The target was a MerR family transcriptional regulator from Chitinophagaceae, or possibly one domain of it: MENLIAASIFCSQHNIEVSFIHSLQDYGLIETTTTDQGVFVQADQLQELERLMRLHYDLHINLEGVDAVTQLLKRMEKLQEEMMYLKNRLRLYEGAVG

The starting design was an 89-residue minibinder: SSRRRRALPPEDRAEVRAFVEELFDIAIESGGEPNEPAIRAIRDIARELVENRIEDGEMTPAEVDAEVDRIIDEALREARRRARERAAR

Computed backbone of the complex, before any changes:
């Protein structure tokens, strides 16, 4: 089930401007849902959104840099997930063969 | 998992440390000596990277914390050294 959180509420809680959310959307760093009641983000994106916020506001990285760091992190994480999947498949194979 | 560790495998640790070093380099270049919020933000990323490289039960939370702390200390020290070398140029 999809769980949506209002962008305005997130921004109010973190004391940031909603324009930051729009900028992230323009860069393709988050996905938003626009309804008659406003702009929303899926709850499962909140951890990522907080990371993006910290990179920009706490590390002082402009949005181009945030995009670059984020793409590198995603590639690292995807490769790690694939490696763990393959390792688990090898353990099952080794157990069956041995 | 039956495997127990007190630290990441060396290649995994090197990968995480290299990335954390890059983050500190960027932060220092952008805003100077990192303050507590900046270090905390990088530490949170480092913890996630470490946790993604271990299996359930392989390391205790305390062992993960210790590994993250070592990576942060080493990476920050190296980034500070590089920043000093650039300033001396």

The site was mostly helical. Target residues L55, L59, I61, V69, L72, L73 and M76 formed a hydrophobic surface, bordered by polar residues such as R51, R54, D58, E77 and Q80. The binder laid its first two helices against it. Every structure and binding effect we will discuss was predicted by computation, and none was measured.

## Trial 1: position 22

We began with E to L at position 22, where the binder's first helix made no steady contact with the target. The resulting design was a tighter predicted binder than the start and became the current lead.

L22 only grazed target L72. The benefit may have come from removing a charge beside a hydrophobic surface, and from leucine's liking for helices.

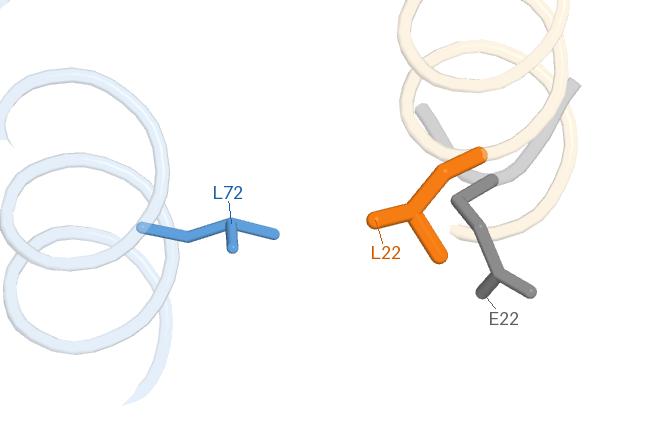
E to L at position 22 near target L72, with the old side chain gray, the new one orange and target residues blue. Dashes in these pictures mark polar contacts in a single prediction; the text follows the consensus of the predictions, so the two can differ.

## Trial 2: positions 15, 38 and 49

Next came E to L at position 15, A to Q at position 38 and L to I at position 49. E15 had rested on target M76, A38 had brushed D58 and L59, and L49 had lain against L73 and E77. The prediction was a large loss of affinity, so the current lead stayed.

The binder shifted. L15 reached target M76, E77 and Q80, and Q38 met L59, but I49 hardly reached L73. Binder F19 lost target L72, and binder A27 lost L59. The longer glutamine may have displaced the helix, though no edit was isolated.

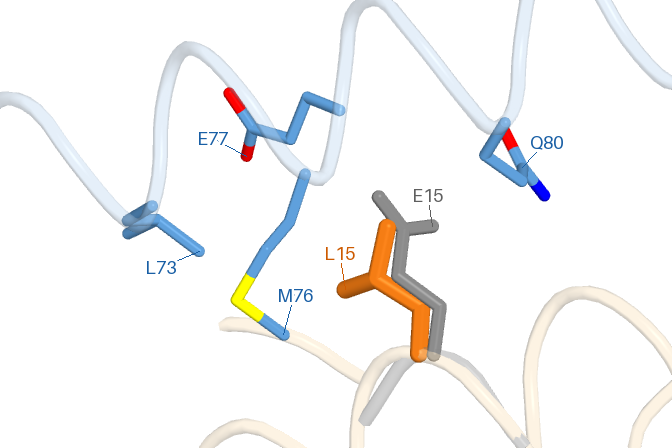
E to L at position 15 with target L73, M76, E77 and Q80, the old binder overlaid on the new pose.

## Trial 3: positions 19, 26 and 55

This trial combined F to M at position 19, I to L at position 26 and E to R at position 55. F19 had sat against target L72, L73 and M76, I26 against I61, and E55 had formed a salt bridge with R91. Predicted binding strength held about level, and the edits were not kept.

M19 and L26 retained the same partners, as similar hydrophobic side chains often can. R55 hydrogen-bonded to target N88 but faced a like charge in R91, suggesting the old salt bridge was dispensable.

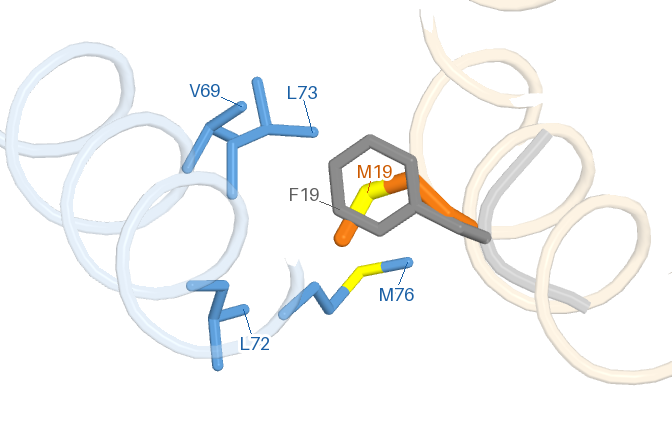
F to M at position 19 with target V69, L72, L73 and M76.

## Trial 4: positions 19, 44 and 48

The edits were F to L at position 19, D to L at position 44 and E to F at position 48. F19 had covered target L72, L73 and M76, while D44 and E48 had made salt bridges to R54 and R51, respectively. Computed engagement of the target fell far below that of the current lead.

No reliable binding arrangement emerged. Removing acids opposite the target's arginines was a plausible cause, but so was shrinking position 19.

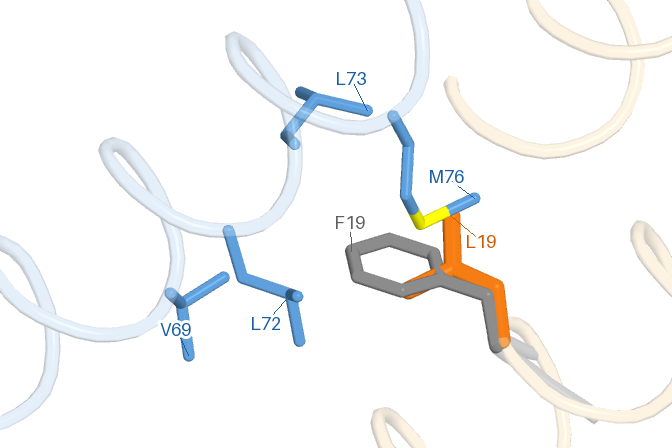
F to L at position 19, overlaid on the earlier pose, with target V69, L72, L73 and M76.

## Trial 5: positions 19, 37 and 45

Here we had F to I at position 19, P to R at position 37 and I to Y at position 45. F19 had contacted target L72, L73 and M76, P37 had leaned on D58, and I45 had just reached L55. This binder was expected to bind much less tightly and was set aside.

It could not be placed with confidence. Tyrosine may have crowded the interface, or isoleucine may have filled the phenylalanine's space poorly.

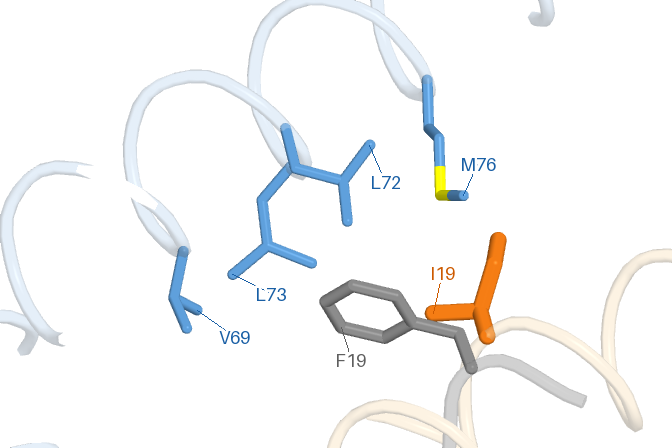
F to I at position 19 with target V69, L72, L73 and M76.

## Trial 6: positions 49, 53 and 55

Then came L to M at position 49, R to Y at position 53 and E to S at position 55. L49 had touched target L73 and E77, R53 had paired with E77 and rested on Q80, and E55 had paired with R91. The target was predicted to find this a looser partner, and the current lead remained.

M49 met target L73 and M76, with a backbone hydrogen bond to Q80. Y53 lay on Q80 and M83, and S55 brushed M84. The lost salt bridges may have outweighed these gains, although binder D12 formed a new one with target K87.

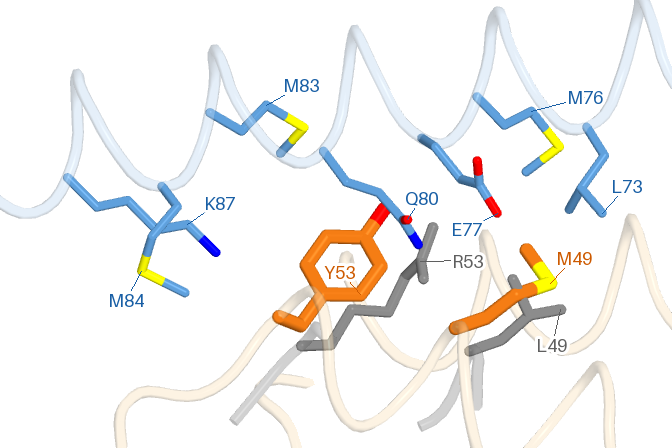
L to M at position 49 and R to Y at position 53 with target L73, M76, E77, Q80, M83 and M84.

## Trial 7: positions 15, 30 and 35

The edits were E to R at position 15, S to Y at position 30 and N to K at position 35. E15 had touched target M76, S30 had sat against H60, and N35 had grazed D58. The resulting variant was a far looser predicted binder than the current lead.

Its position on the target was uncertain. Tyrosine may have been too large beside the target's H60 loop, but the added positive charges could also have been responsible.

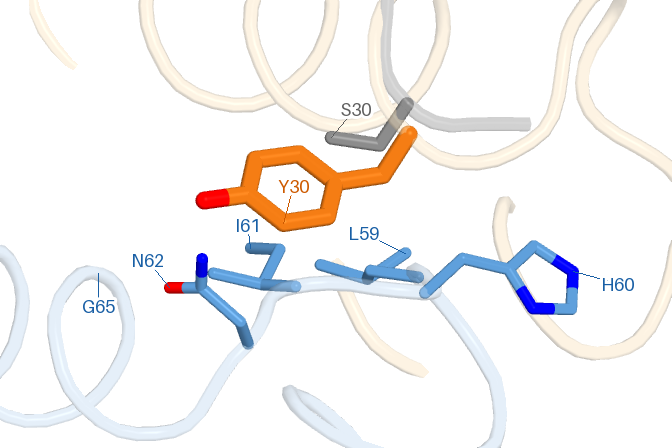
S to Y at position 30, overlaid on the earlier pose, with target L59, H60 and I61.

## Trial 8: position 49

This trial made one edit, L to Y at position 49, where leucine had lain against target L73 and E77. The predicted outcome was a steep loss of affinity, and leucine stayed.

No dependable pose was found. A rigid ring with a polar hydroxyl was probably more than this space between helices could accommodate.

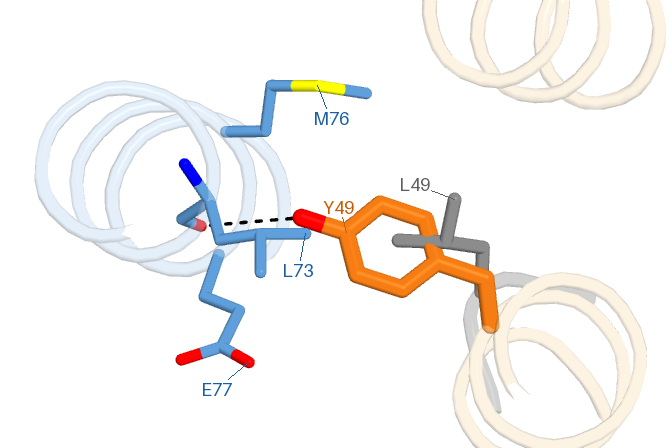
L to Y at position 49 with target L73, M76 and E77.

## Trial 9: positions 19, 30 and 55

Next were F to I at position 19, S to D at position 30 and E to V at position 55. The old residues had contacted, in turn, the target's L72, L73 and M76 patch, H60 and R91. Predicted binding strength shrank sharply, leaving the current lead in place.

Again the binder had no convincing placement. Isoleucine or leucine at position 19 had now appeared in three such variants, which cast suspicion on them without isolating them.

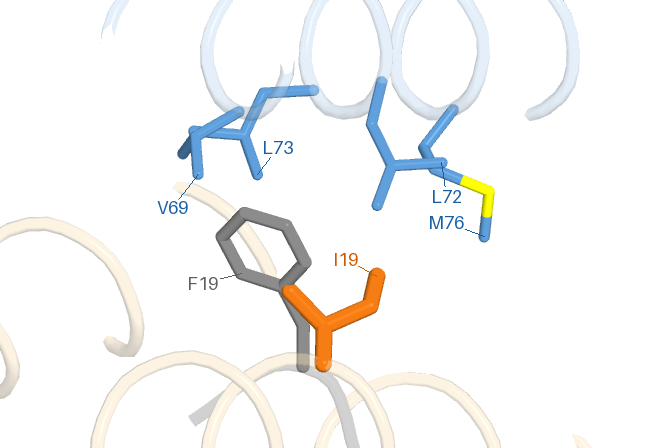
F to I at position 19 with target V69, L72, L73 and M76.

## Trial 10: positions 15, 48 and 53

This variant carried E to L at position 15, E to D at position 48 and R to W at position 53. E15 had rested on target M76, E48 had paired with R51, and R53 had paired with E77 while touching Q80. Computed engagement improved, and all three edits entered the current lead.

L15 lay on target M76 and Q80, and W53 spread over M76, E77 and Q80. D48 touched Q47 and made its salt bridge with R54. Binder E11 gained target M83 and K87, and binder D12 hydrogen-bonded to Q80, while contacts with target L59, V69 and L72 were lost elsewhere. Better hydrophobic cover around M76 plausibly helped, but the credit belonged to the set.

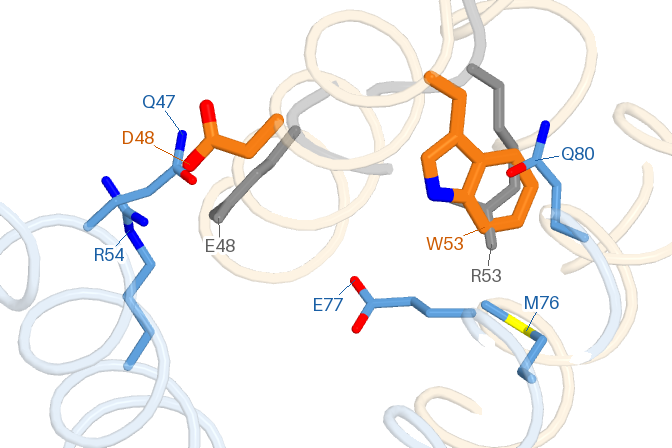
R to W at position 53 and E to D at position 48 with target Q47, R54, M76, E77 and Q80, the old binder overlaid on the new pose.

## Trial 11: position 42

The edit was I to V at position 42, where isoleucine had contacted target L59. The binder was expected to bind about as tightly, and the current lead kept isoleucine.

V42 still reached L59, so the missing methyl group apparently contributed little.

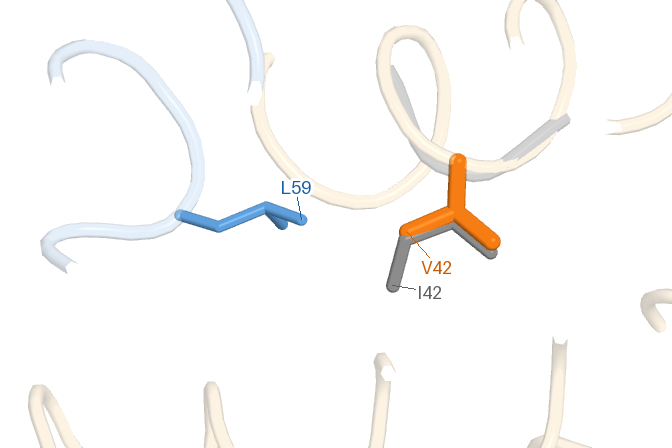
I to V at position 42 with target L59.

## Trial 12: position 49

Now L to I at position 49 was tried alone. In the current lead, L49 touched target L73. The target was predicted to find this variant a tighter partner, and it became the current lead.

I49 contacted both L73 and M76, so branching nearer the backbone seemed to fit better here. Two of the edits from trial 2 were now in the lead. That pointed toward Q38 as the earlier problem, though the surrounding residues had also changed.

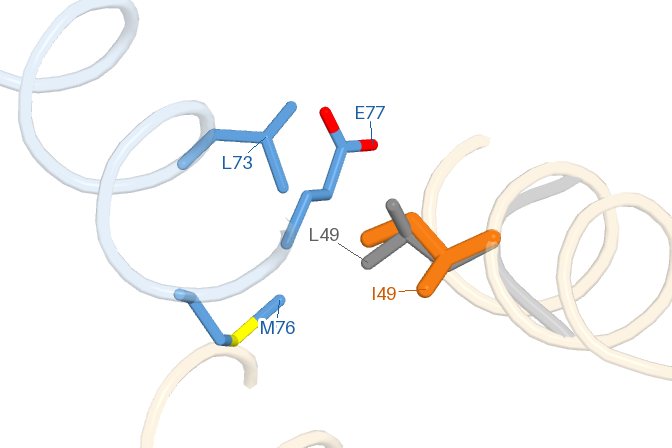
L to I at position 49 with target L73, M76 and E77.

## Trial 13: position 49

Next was I to F at position 49, replacing the isoleucine against target L73 and M76. The result was a much looser predicted binder, and isoleucine stayed.

F49 kept both partners, but binder D48 and N52 lost target Q47. The ring may have pushed that end of the helix away. Together with the tyrosine result, this suggested a limit on bulk.

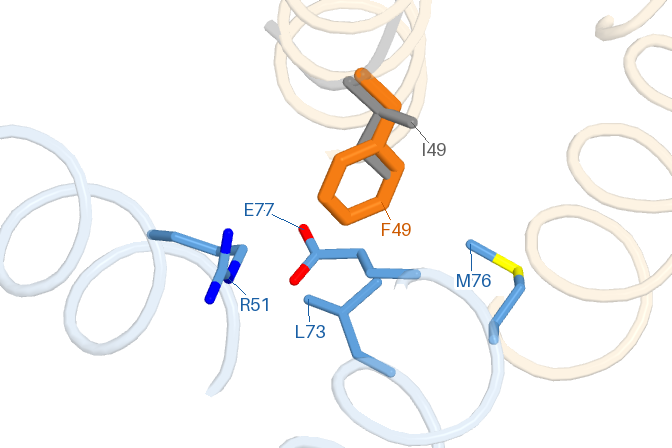
I to F at position 49 with target R51, L73, M76 and E77.

## Trial 14: position 11

The edit was E to A at position 11. E11 had lain against target M83 and K87, forming a salt bridge with the lysine. Essentially no change in affinity was predicted, and the edit was not kept.

A11 retained only M83. The salt bridge was probably worth little, as is common at an interface edge where water competes.

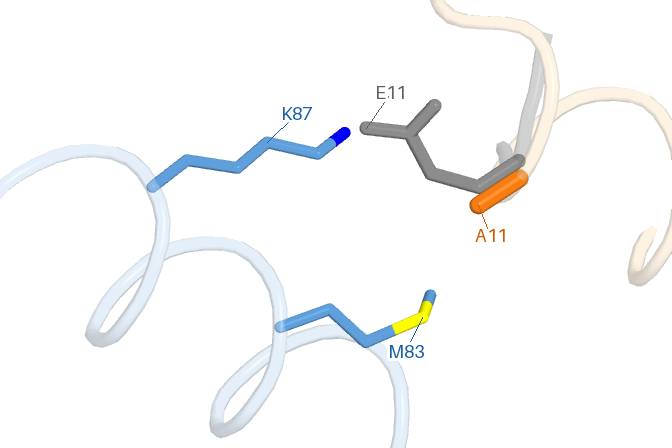
E to A at position 11 with target M83 and K87.

## Trial 15: positions 22, 23 and 38

This trial joined L to R at position 22, L to Q at position 23 and A to N at position 38. L22 had grazed target L72, L23 had rested on V69, and A38 had brushed D58 and L59. Predicted binding strength dropped heavily, and the current lead stood.

The complex could not be modelled reliably. All three edits put polar groups beside hydrophobic target residues, where shedding water would likely be costly.

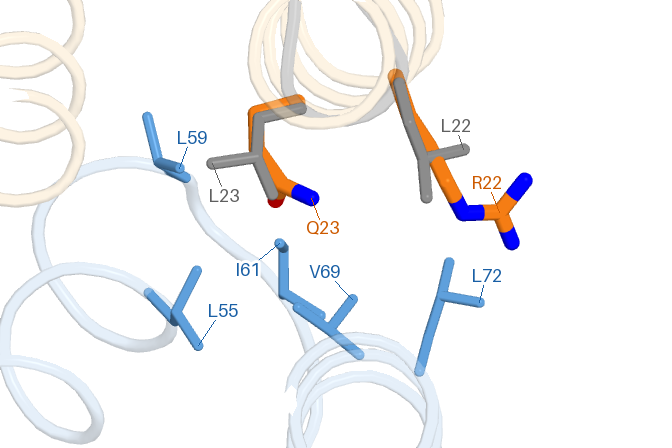
L to Q at position 23 and L to R at position 22, overlaid on the earlier pose, with target L59, I61, V69 and L72.

## Trial 16: position 12

The edit was D to K at position 12, where aspartate had sat against target Q80 and hydrogen-bonded to it. Computed engagement was greatly reduced, so aspartate stayed.

K12 touched target Q80 and M84 without that hydrogen bond. Binder E11 no longer lay against target K87, and binder L15 lost M83. Reversing the charge near K87 may have unsettled this whole end of the interface.

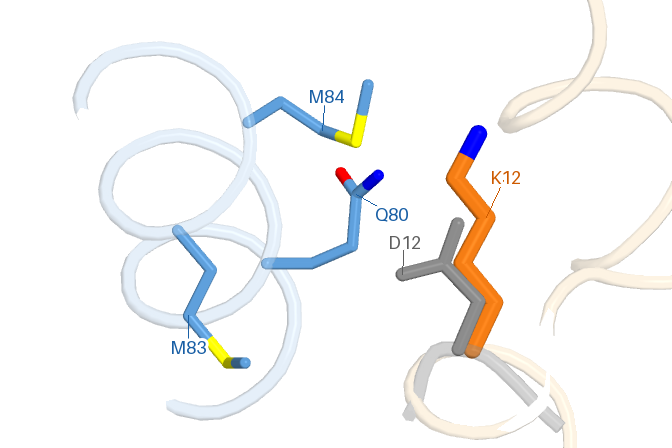
D to K at position 12 with target Q80, M83 and M84.

## Trial 17: position 41

Here the edit was A to Y at position 41, where alanine had nestled against target R54 and D58. The binder was expected to bind far less tightly, and the edit was dropped.

No trustworthy pose resulted. The helices probably approached too closely here to admit a ring.

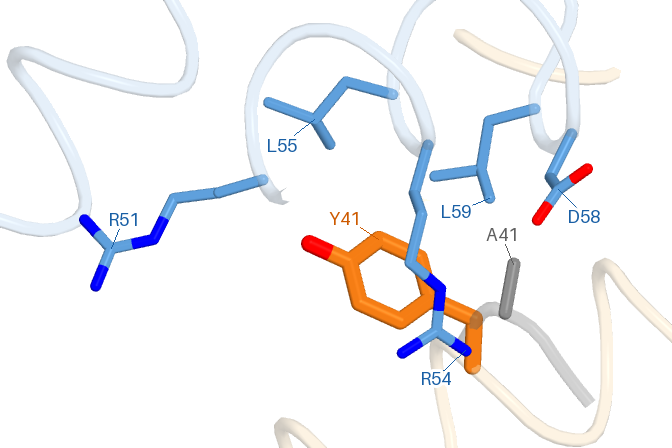
A to Y at position 41 with target R51, R54, L55, D58 and L59.

## Trial 18: positions 9, 15 and 52

The edits were P to F at position 9, L to V at position 15 and N to S at position 52. P9 had skimmed target K87, L15 had covered M76, Q80 and M83, and N52 had hydrogen-bonded to Q47. The target was predicted to find this a looser partner, so the current lead held.

F9 lay against target K87, but V15 reached only M76 and S52 had no steady partner. Binder D12 also lost target Q80, and I49 lost M76. The shortened side chains probably gave up more than the ring added.

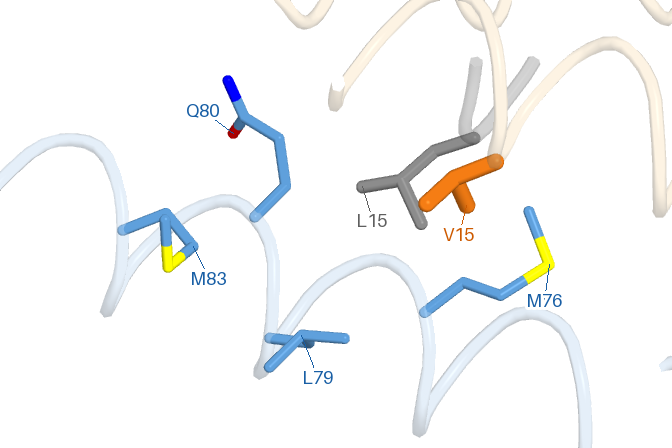
L to V at position 15 with target M76, L79, Q80 and M83.

## What the predictions favored

The best design came from trial 12. It carried E to L at positions 15 and 22, E to D at position 48, L to I at position 49 and R to W at position 53. Its predicted binding was far stronger than the start's, and its interface was modelled with confidence.

Its sequence was: SSRRRRALPPEDRALVRAFVELLFDIAIESGGEPNEPAIRAIRDIARDIVENWIEDGEMTPAEVDAEVDRIIDEALREARRRARERAAR

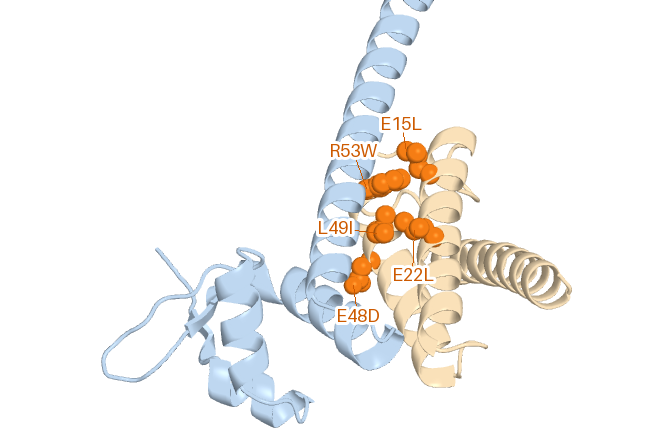
The final complex, with the target pale blue, the binder pale orange and side chains that differ from the start as orange spheres.

The predictions favored a hydrophobic center, with binder L15, F19, I49 and W53 gathered around target M76, and F19 and I49 also on L73. Binder L23, I26, I42 and I45 extended that cover to target V69, I61, L59 and L55. Leucine was preferred to glutamate at position 22. Valine was tolerated at position 42, as were methionine at 19 and leucine at 26 within one combined trial.

Around that center, the favored design placed acidic D44 and D48 opposite target R54, N52 beside Q47, and D12 beside Q80. Aspartate at position 12 was strongly preferred to lysine, whereas the salt bridges from positions 11 and 55 looked dispensable.

The clearest things to avoid were tyrosine in place of the small alanine at position 41, tyrosine or phenylalanine at 49, and lysine at 12. Less certainly, because the edits came in groups, the predictions disfavored leucine or isoleucine at position 19, polar residues at 22 and 23, and larger side chains at 30 and 38.